The target is a BPSL0067 family protein from Massilia.

Target sequence: MPHVYQNVSALQGKDQVENGECVRLVQHFLPHVGHTSTWRPGERVIDILERGGHIEQGTAVATFVNGRYPTGAHKHAGFYDGVVTSCAAKTSAGRCSVMGIALMDQWRAKPRIARRTVYRRGGMYSNGDFPDISNNAEALYTIAR

Starting minibinder: MKPIFSQYDEDRGLYFVQFARRDAHGDPVVLPPLFLPEADVREFLRLTDAEAEARYAAVLARR

Here is the predicted structure of the unmutated complex.
């Protein structure tokens, strides 16, 4: 089951929580998600959206490398807060193409908690890595435990 | 192919531009994006599909 913070919209523009780290936002408002060492990738956000599925606003999402939340580079977490679409290229099912998502997040250098857009970046490189993982909608998953 | 999404990126002073190709099932596949000045975005919108494919490949290779 995805972990959902129902009041995500109220976070826009608020002072950062805890030490300002991205995961601390999720852990602060959803303490039952536990330590990042227990996190496993759920469903990939872009896969859900491309099939016309629904993601509840406030769903906690994170990056994963080799099936685990990273301890260094490429780590990010926050709350899903909407989809970005383009109707200039509709799918074969008639849905507007998914171009990215809105993410409610924080990190130390960011002035406050704020919604931002993260975009798709054309999938994986040939070596299997995503470009710019922490700013790439294609690299985000719901959090499972 | 043509630009299917663009957004001005104030930090770079360029447009973030997403492109797509259709796969064998007719579904759009989002390609690696480009950061382009406005004039280049306008040029892409003017080109034929074949010209745009060639231009995209040339810009991508030049990085």
């Amino acid at each position: 089951m995805p972990h959902v913070y129902q009041n995500v919209s109220a976070l826009q523009g608020k002072d950062q929580v805890e030490n300002g780290e991205c995961v601390r936002l999720v852990q602060h408002f959803l303490p039952h998600v536990g330590h990042t060492s227990t996190w496993r990738p759920g469903e990939r956000v872009i896969d859900i959206l491309e099939r016309g599925g629904h993601i509840e606003q406030g769903t906690a999402v994170a990056t994963f490398v080799n099936g685990r939340y990273p301890t260094g580079a490429h780590k990010h977490a926050g709350f899903y807060d909407g989809v970005v679409t383009s109707c200039a290229a509709k799918t074969s099912a008639g849905r507007c193409s998914v171009m990215g998502i809105a993410l409610m997040d924080q990190w130390r250098a960011k002035p406050r908690i704020a919604r931002r857009t993260v975009y798709r970046r054309g999938g994986m490189y040939s070596n299997g890595d995503f470009p710019d993982i922490s700013n790439n909608a294609e690299a985000l998953y719901t959090i499972a435990r | 192919m043509k630009p299917i999404f663009s957004q001005y990126d104030e930090d770079r002073g360029l447009y973030f531009v997403q492109f797509a190709r259709r796969d064998a099932h007719g579904d759009p596949v989002v390609l690696p994006p480009l950061f382009l000045p406005e004039a280049d975005v306008r040029e892409f919108l003017r080109l034929t599909d074949a010209e745009a494919e060639a231009r995209y490949a040339a810009v991508l290779a030049r990085r």

All structures and binding outcomes here are computed predictions, not laboratory measurements.

## Variant 1: D11->Y + D27->Y

Should D11->Y + D27->Y be made in the binder, predicted recognition of the target deteriorates sharply. The binder's D11 sits in a loop with no stable partner, while D27, on its fourth strand, hydrogen bonds to the side chain and backbone of target S92. Tyrosine may be too bulky there, but the variant cannot be placed reliably, and either replacement could be responsible. The template, meaning the best design so far, remains the starting sequence.

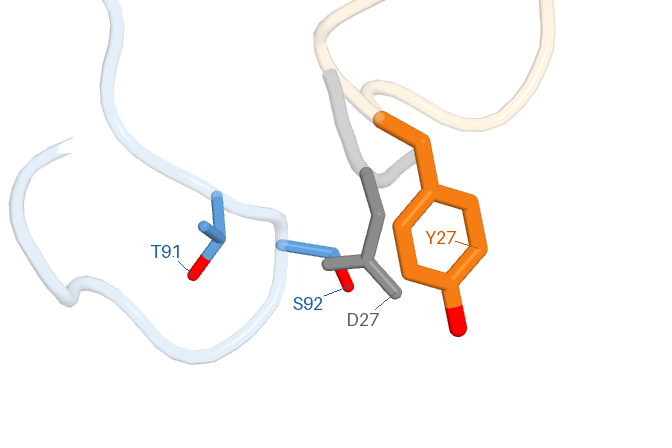
D27->Y near target T91 and S92, with the old side chain gray, the new one orange and target residues blue. Only one of the repeated predictions is pictured each time, with dashes for its possible hydrogen bonds; the text goes by what most predictions agree on, which may be fewer bonds.

## Variant 2: F16->Y + D27->Y

If we introduce F16->Y + D27->Y, we see looser predicted binding. F16, on the binder's second strand, rests against target Y119. Tyrosine keeps that ring and adds a hydroxyl, while position 27 again loses the aspartate that bonds to target S92. No dependable arrangement emerges to separate the effects, and neither replacement is kept.

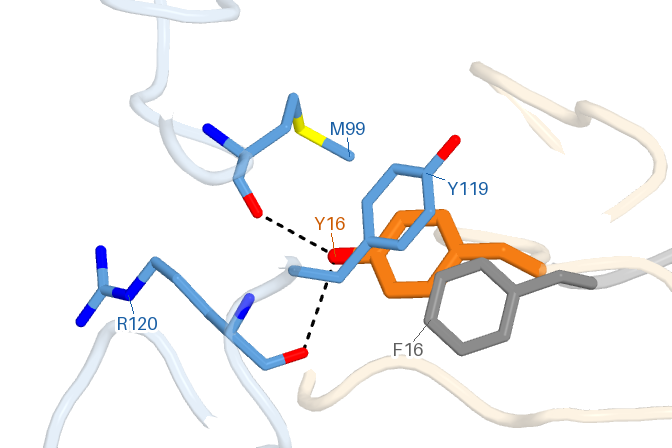
F16->Y beside target M99, Y119 and R120.

## Variant 3: Q18->S

In the Q18->S variant, the binder's modelled hold on the target is about unchanged. Q18, on the binder's second strand, lies against target M99 and hydrogen bonds to the backbone of M99 and R120. The shorter serine only grazes M99, and binder I4 loses contact with target A88. The glutamine's bonds therefore seem dispensable. The template stays.

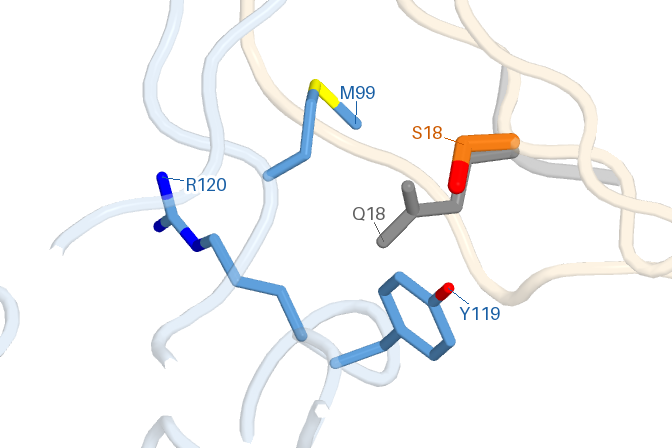
Q18->S with target M99, Y119 and R120.

## Variant 4: D11->Y + F16->Y

D11->Y + F16->Y vs. the template: weaker predicted binding. The binder trades a loop charge for an aromatic ring and adds a hydroxyl to the ring facing target Y119. Its position on the target becomes uncertain, so contacts cannot explain the loss. The pair is set aside.

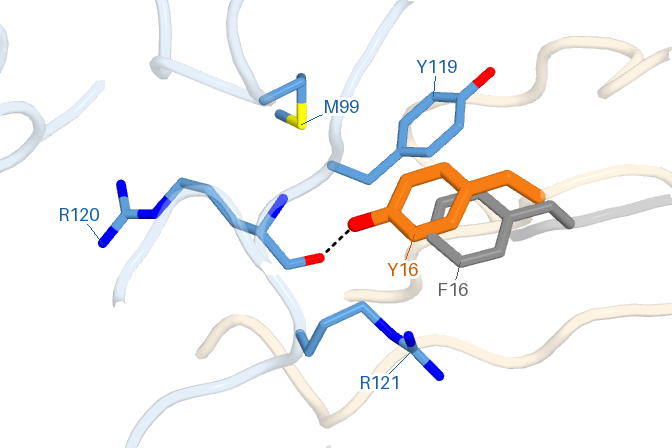
F16->Y among target M99, Y119, R120 and R121.

## Variant 5: F16->Y + Q18->R

Modelling suggests that, upon F16->Y + Q18->R, the binder gains a great deal of affinity. Its Y16 still leans on target Y119 and now hydrogen bonds to the backbone of target R120. Its R18 gives up the glutamine's backbone bonds but stays against target M99, a contact suited to arginine's long aliphatic stem.

Elsewhere, binder D9 meets target Y119, and binder R12 forms a salt bridge with target D132 while approaching the like charge of target R121. Binder F5 leaves target Y119, and binder V30 leaves target M99 and R120. This variant cannot credit either replacement alone, and both enter the new template.

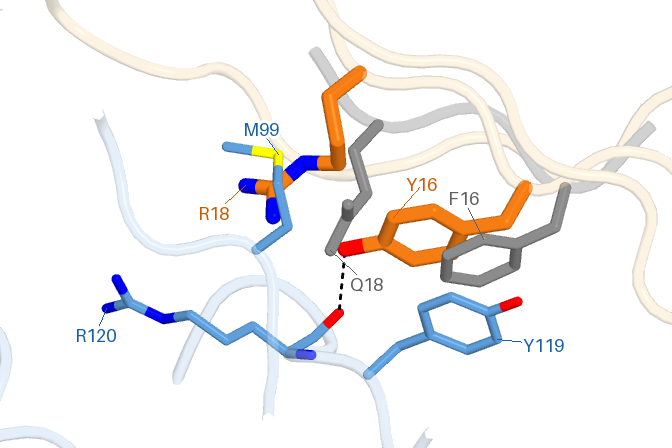
F16->Y + Q18->R next to target M99, Y119 and R120.

## Variant 6: D27->Y

Should D27->Y be made alone, recognition is expected to deteriorate badly. The aspartate's hydrogen bonds to target S92 vanish, the tyrosine finds no lasting partner, and the binder sits differently on the target. The small acidic side chain may help set its orientation, and the template keeps it.

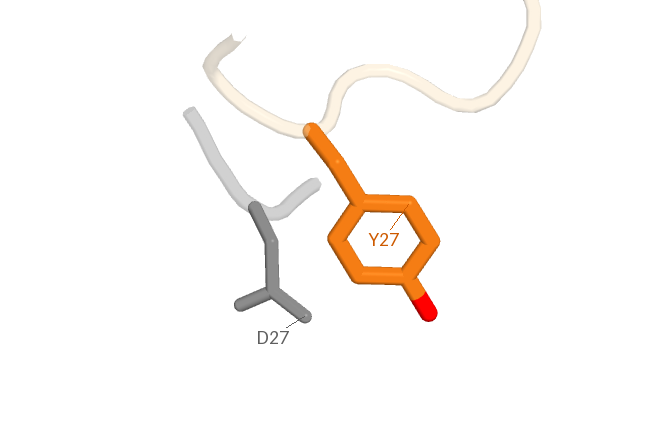
D27->Y, with the old binder overlaid on the new pose and no target residue near enough to draw.

## Variant 7: R18->I

If we introduce R18->I, computed binding is much looser. Arginine lies against target M99, whereas the isoleucine variant has no clear placement. Hydrophobicity alone is apparently insufficient in this template, and arginine's reach or charge may matter. R18 stays in the binder.

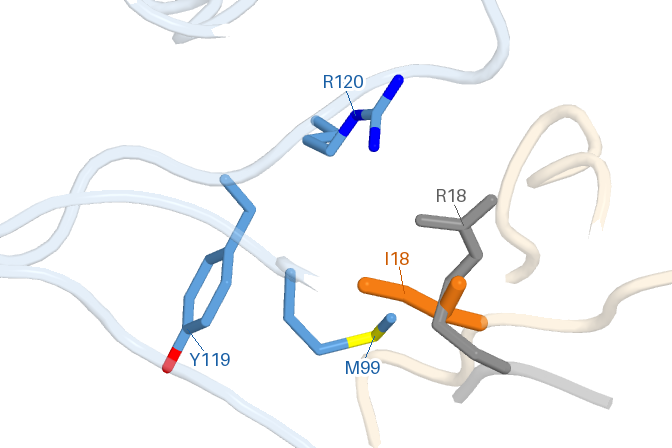
R18->I beside target M99, Y119 and R120.

## Variant 8: Y8->E

In the Y8->E variant, the binder's predicted hold is far weaker. Y8, on its first strand, only brushes target Y119, so direct contact hardly explains why the complex becomes uncertain. The ring may support the binder's own fold, or the added charge may be unwelcome. The template is unchanged.

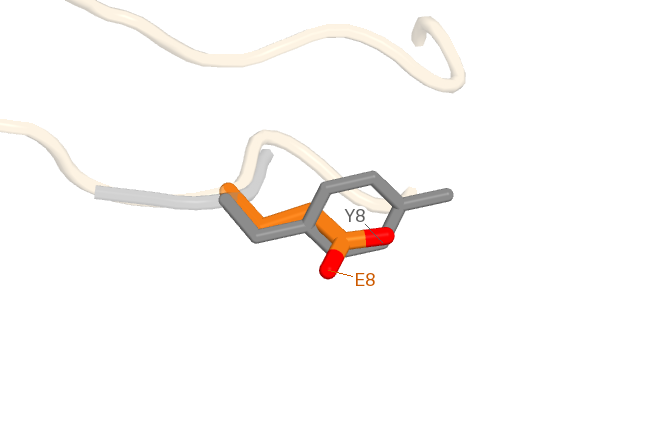
Y8->E overlaid on the template's pose, with no target residue near enough to draw.

## Variant 9: Q7->I

Q7->I vs. the template: far weaker modelled binding. Q7, on the binder's first strand, both touches target Y119 and hydrogen bonds to it. Isoleucine preserves the touch but has no polar group for the bond, suggesting that the amide is what counts. Glutamine is retained.

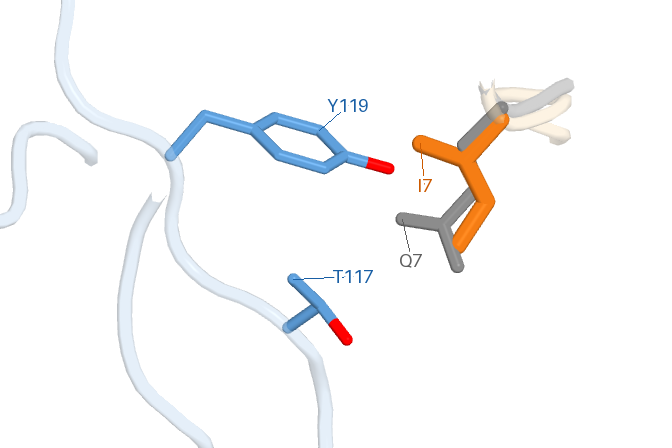
Q7->I with target T117 and Y119.

## Variant 10: I4->Q + P33->D

Modelling suggests that, upon I4->Q + P33->D, the binder loses much of its affinity. I4, on its first strand, makes a backbone hydrogen bond to target S86 and nestles against target A88, A89 and M99. The binder's loop residue P33 rests on target R121. Both nonpolar side chains turn polar, and with no trustworthy complex the blame cannot be divided. Neither replacement is kept.

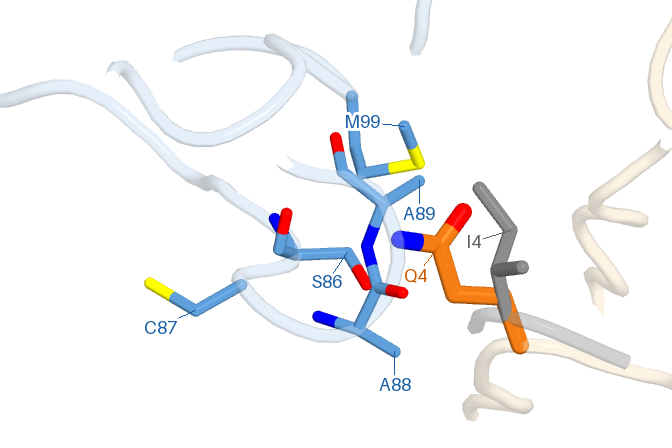
I4->Q overlaid on the template's pose, near target S86, A88, A89 and M99.

## Variant 11: I4->R

Should I4->R be made, predicted recognition deteriorates steeply. A long, charged side chain replaces the isoleucine facing target A88, A89 and M99, and the binder no longer settles convincingly. That nonpolar patch probably offers little to offset burying a charge. Isoleucine stays.

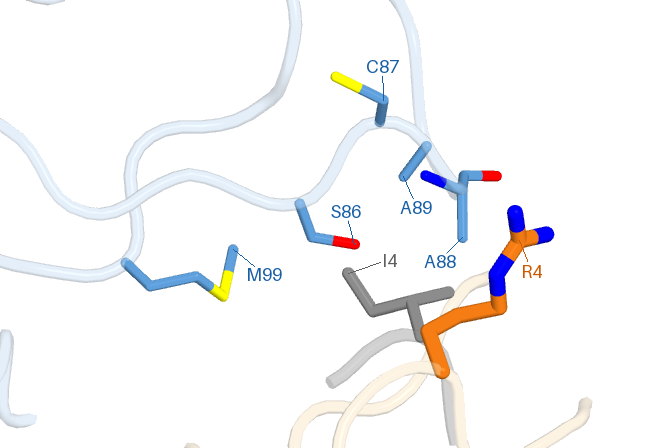
R in place of binder I4, overlaid on the template's pose by target S86, A88, A89 and M99.

## Variant 12: Y16->F

If we introduce Y16->F, we see far looser predicted binding. This reversal removes only the hydroxyl that bonds to the backbone of target R120, yet the binder's placement becomes unreliable. Q18->R alone thus does not reproduce the gain of variant 5, and the hydroxyl's bond likely matters. The template keeps tyrosine.

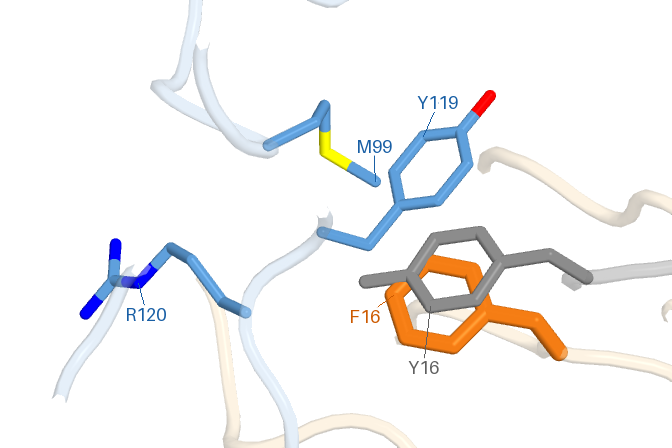
Y16->F beside target M99, Y119 and R120.

## Variant 13: R18->Y + P32->H

In the R18->Y + P32->H variant, the binder's computed hold is much weaker. Its R18 contacts target M99, while its loop residue P32 just skims target G122. A rigid ring may fit poorly at 18, or losing proline may loosen the loop, but the resulting complex is too uncertain to say. Both are dropped.

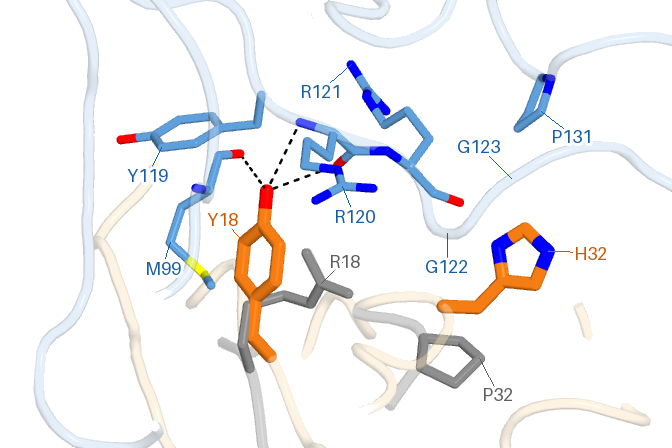
R18->Y + P32->H near target M99, Y119, R120, R121 and G122.

## Variant 14: I4->M + D9->M

I4->M + D9->M vs. the template: much weaker expected binding. Both sit on the binder's first strand, I4 facing target A88, A89 and M99, and D9 facing target Y119. Methionine keeps position 4 nonpolar but changes its shape, and removes the charge at 9. Either could explain the lack of a well-defined complex, and the template stands.

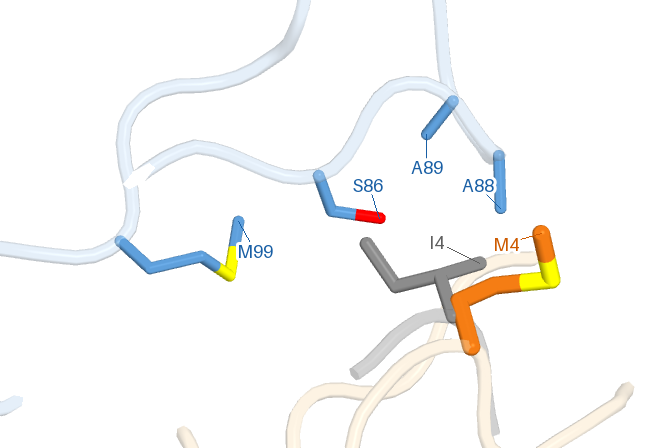
I4->M overlaid on the template's pose, with target S86, A88, A89 and M99.

## Variant 15: A20->V + R22->E

Modelling suggests that, upon A20->V + R22->E, the binder suffers a large loss of affinity. On its third strand, A20 lightly touches target A89, and R22 hydrogen bonds to the backbone of target K90. Valine adds bulk, while glutamate reverses the charge and cannot donate that bond. No reliable placement shows which matters more, and neither is adopted.

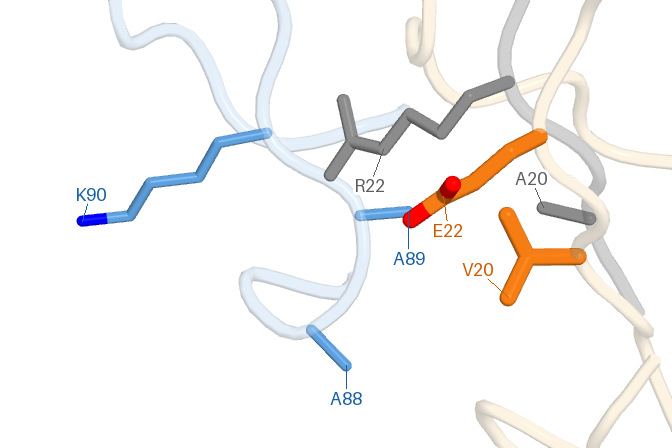
A20->V + R22->E overlaid on the template's pose, near target A88, A89 and K90.

## Variant 16: F5->S + D27->E

Should F5->S + D27->E be made, modelled recognition deteriorates severely. F5, on the binder's first strand, covers target V84, S86 and M99, a surface serine is probably too small to span. Glutamate keeps the charge at 27 but lengthens the side chain that bonds to target S92. The complex is poorly defined, either replacement may contribute, and both are discarded.

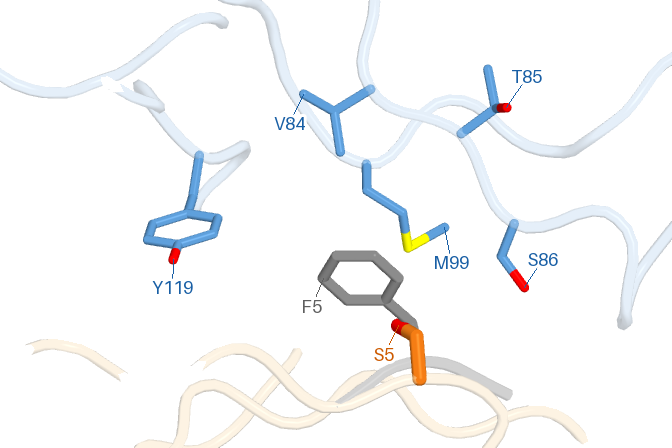
F5->S overlaid on the template's pose, by target V84, S86 and M99.

## Variant 17: D11->Y

If we introduce D11->Y, we see tighter predicted binding. Where aspartate had no lasting partner, the binder's loop now lays a tyrosine against target W107 and R116. An aromatic ring suits both the indole of tryptophan and the flat guanidinium of arginine, which plausibly explains the gain. This becomes the template.

Context matters here: this design differs from variant 4 only by Q18->R, so the tyrosine pair appears to need that arginine to pay off.

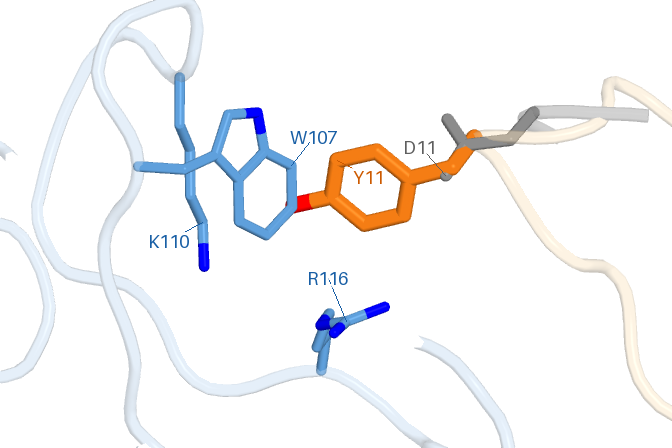
D11->Y with target W107, K110 and R116.

## Variant 18: D9->V + P28->L

In the D9->V + P28->L variant, the binder's predicted hold is far weaker. Its D9 lies against target Y119, and P28, on its fourth strand, against target A89. With branched nonpolar side chains at both positions, no convincing complex forms in the model. This pair alone cannot identify the cause, and the template stays.

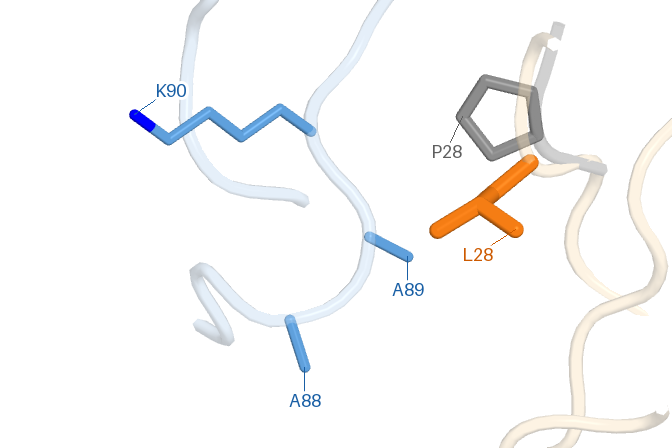
P28->L overlaid on the template's pose, near target A88, A89 and K90.

## Variant 19: P28->L

P28->L vs. the template: roughly equivalent predicted binding. Leucine rests on target A89 as proline does, brings no clear benefit and is not kept. Its tolerance points to D9->V as the damaging replacement in variant 18, perhaps because the site beside target Y119 prefers a small polar or acidic group.

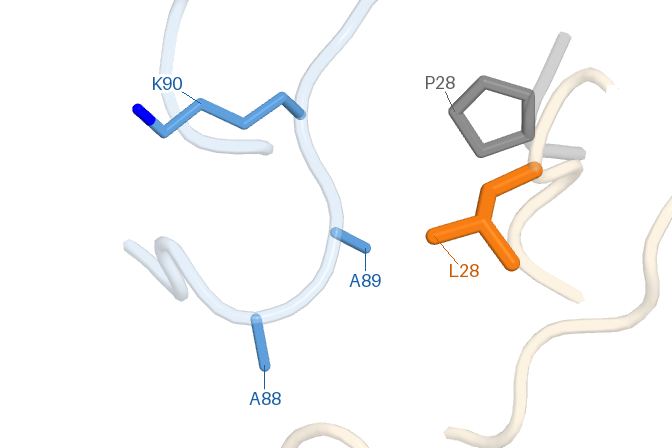
P28->L beside target A88, A89 and K90.

## The final design

The best design is variant 17, carrying D11->Y + F16->Y + Q18->R. It is predicted to bind far better than the starting minibinder, with a confidently modelled interface.

Final sequence: MKPIFSQYDEYRGLYYVRFARRDAHGDPVVLPPLFLPEADVREFLRLTDAEAEARYAAVLARR

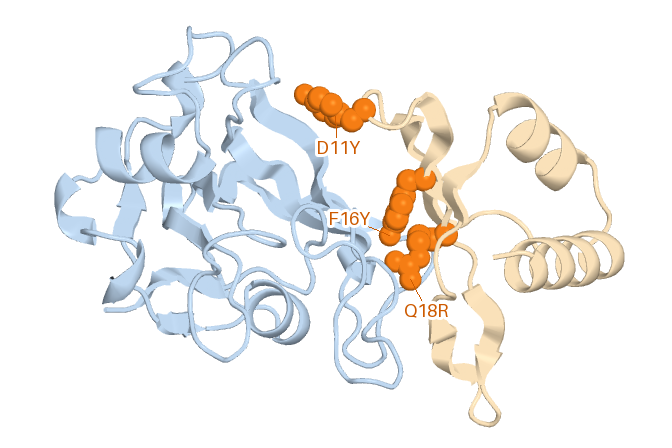
The whole final complex, with the target pale blue, the binder pale orange and side chains that differ from the start as orange spheres.

## What this target wants

The predictions favor nonpolar cover for target V84, A88, A89 and M99, supplied by binder I4 and F5 beside a backbone hydrogen bond to target S86. Around target Y119 and R120, they favor side chains that combine close contact with hydrogen bonding: glutamine at binder position 7 and tyrosine at 16. Arginine at 18 supports this arrangement, although its contact with target M99 does not fully explain why. With those in place, tyrosine at 11 extends the interface to target W107 and R116. Binder R12 pairs with target D132, and binder P33 and F35 rest on target R121, though none is tested alone.

On the binder, the predictions argue against arginine at 4, isoleucine at 7 or 18, glutamate at 8, valine at 9 and removing the hydroxyl at 16. They also favor aspartate over tyrosine at 27, even though its bonds to target S92 are not among the final design's steady contacts. Position 28 is more forgiving, accepting either proline or leucine against target A89.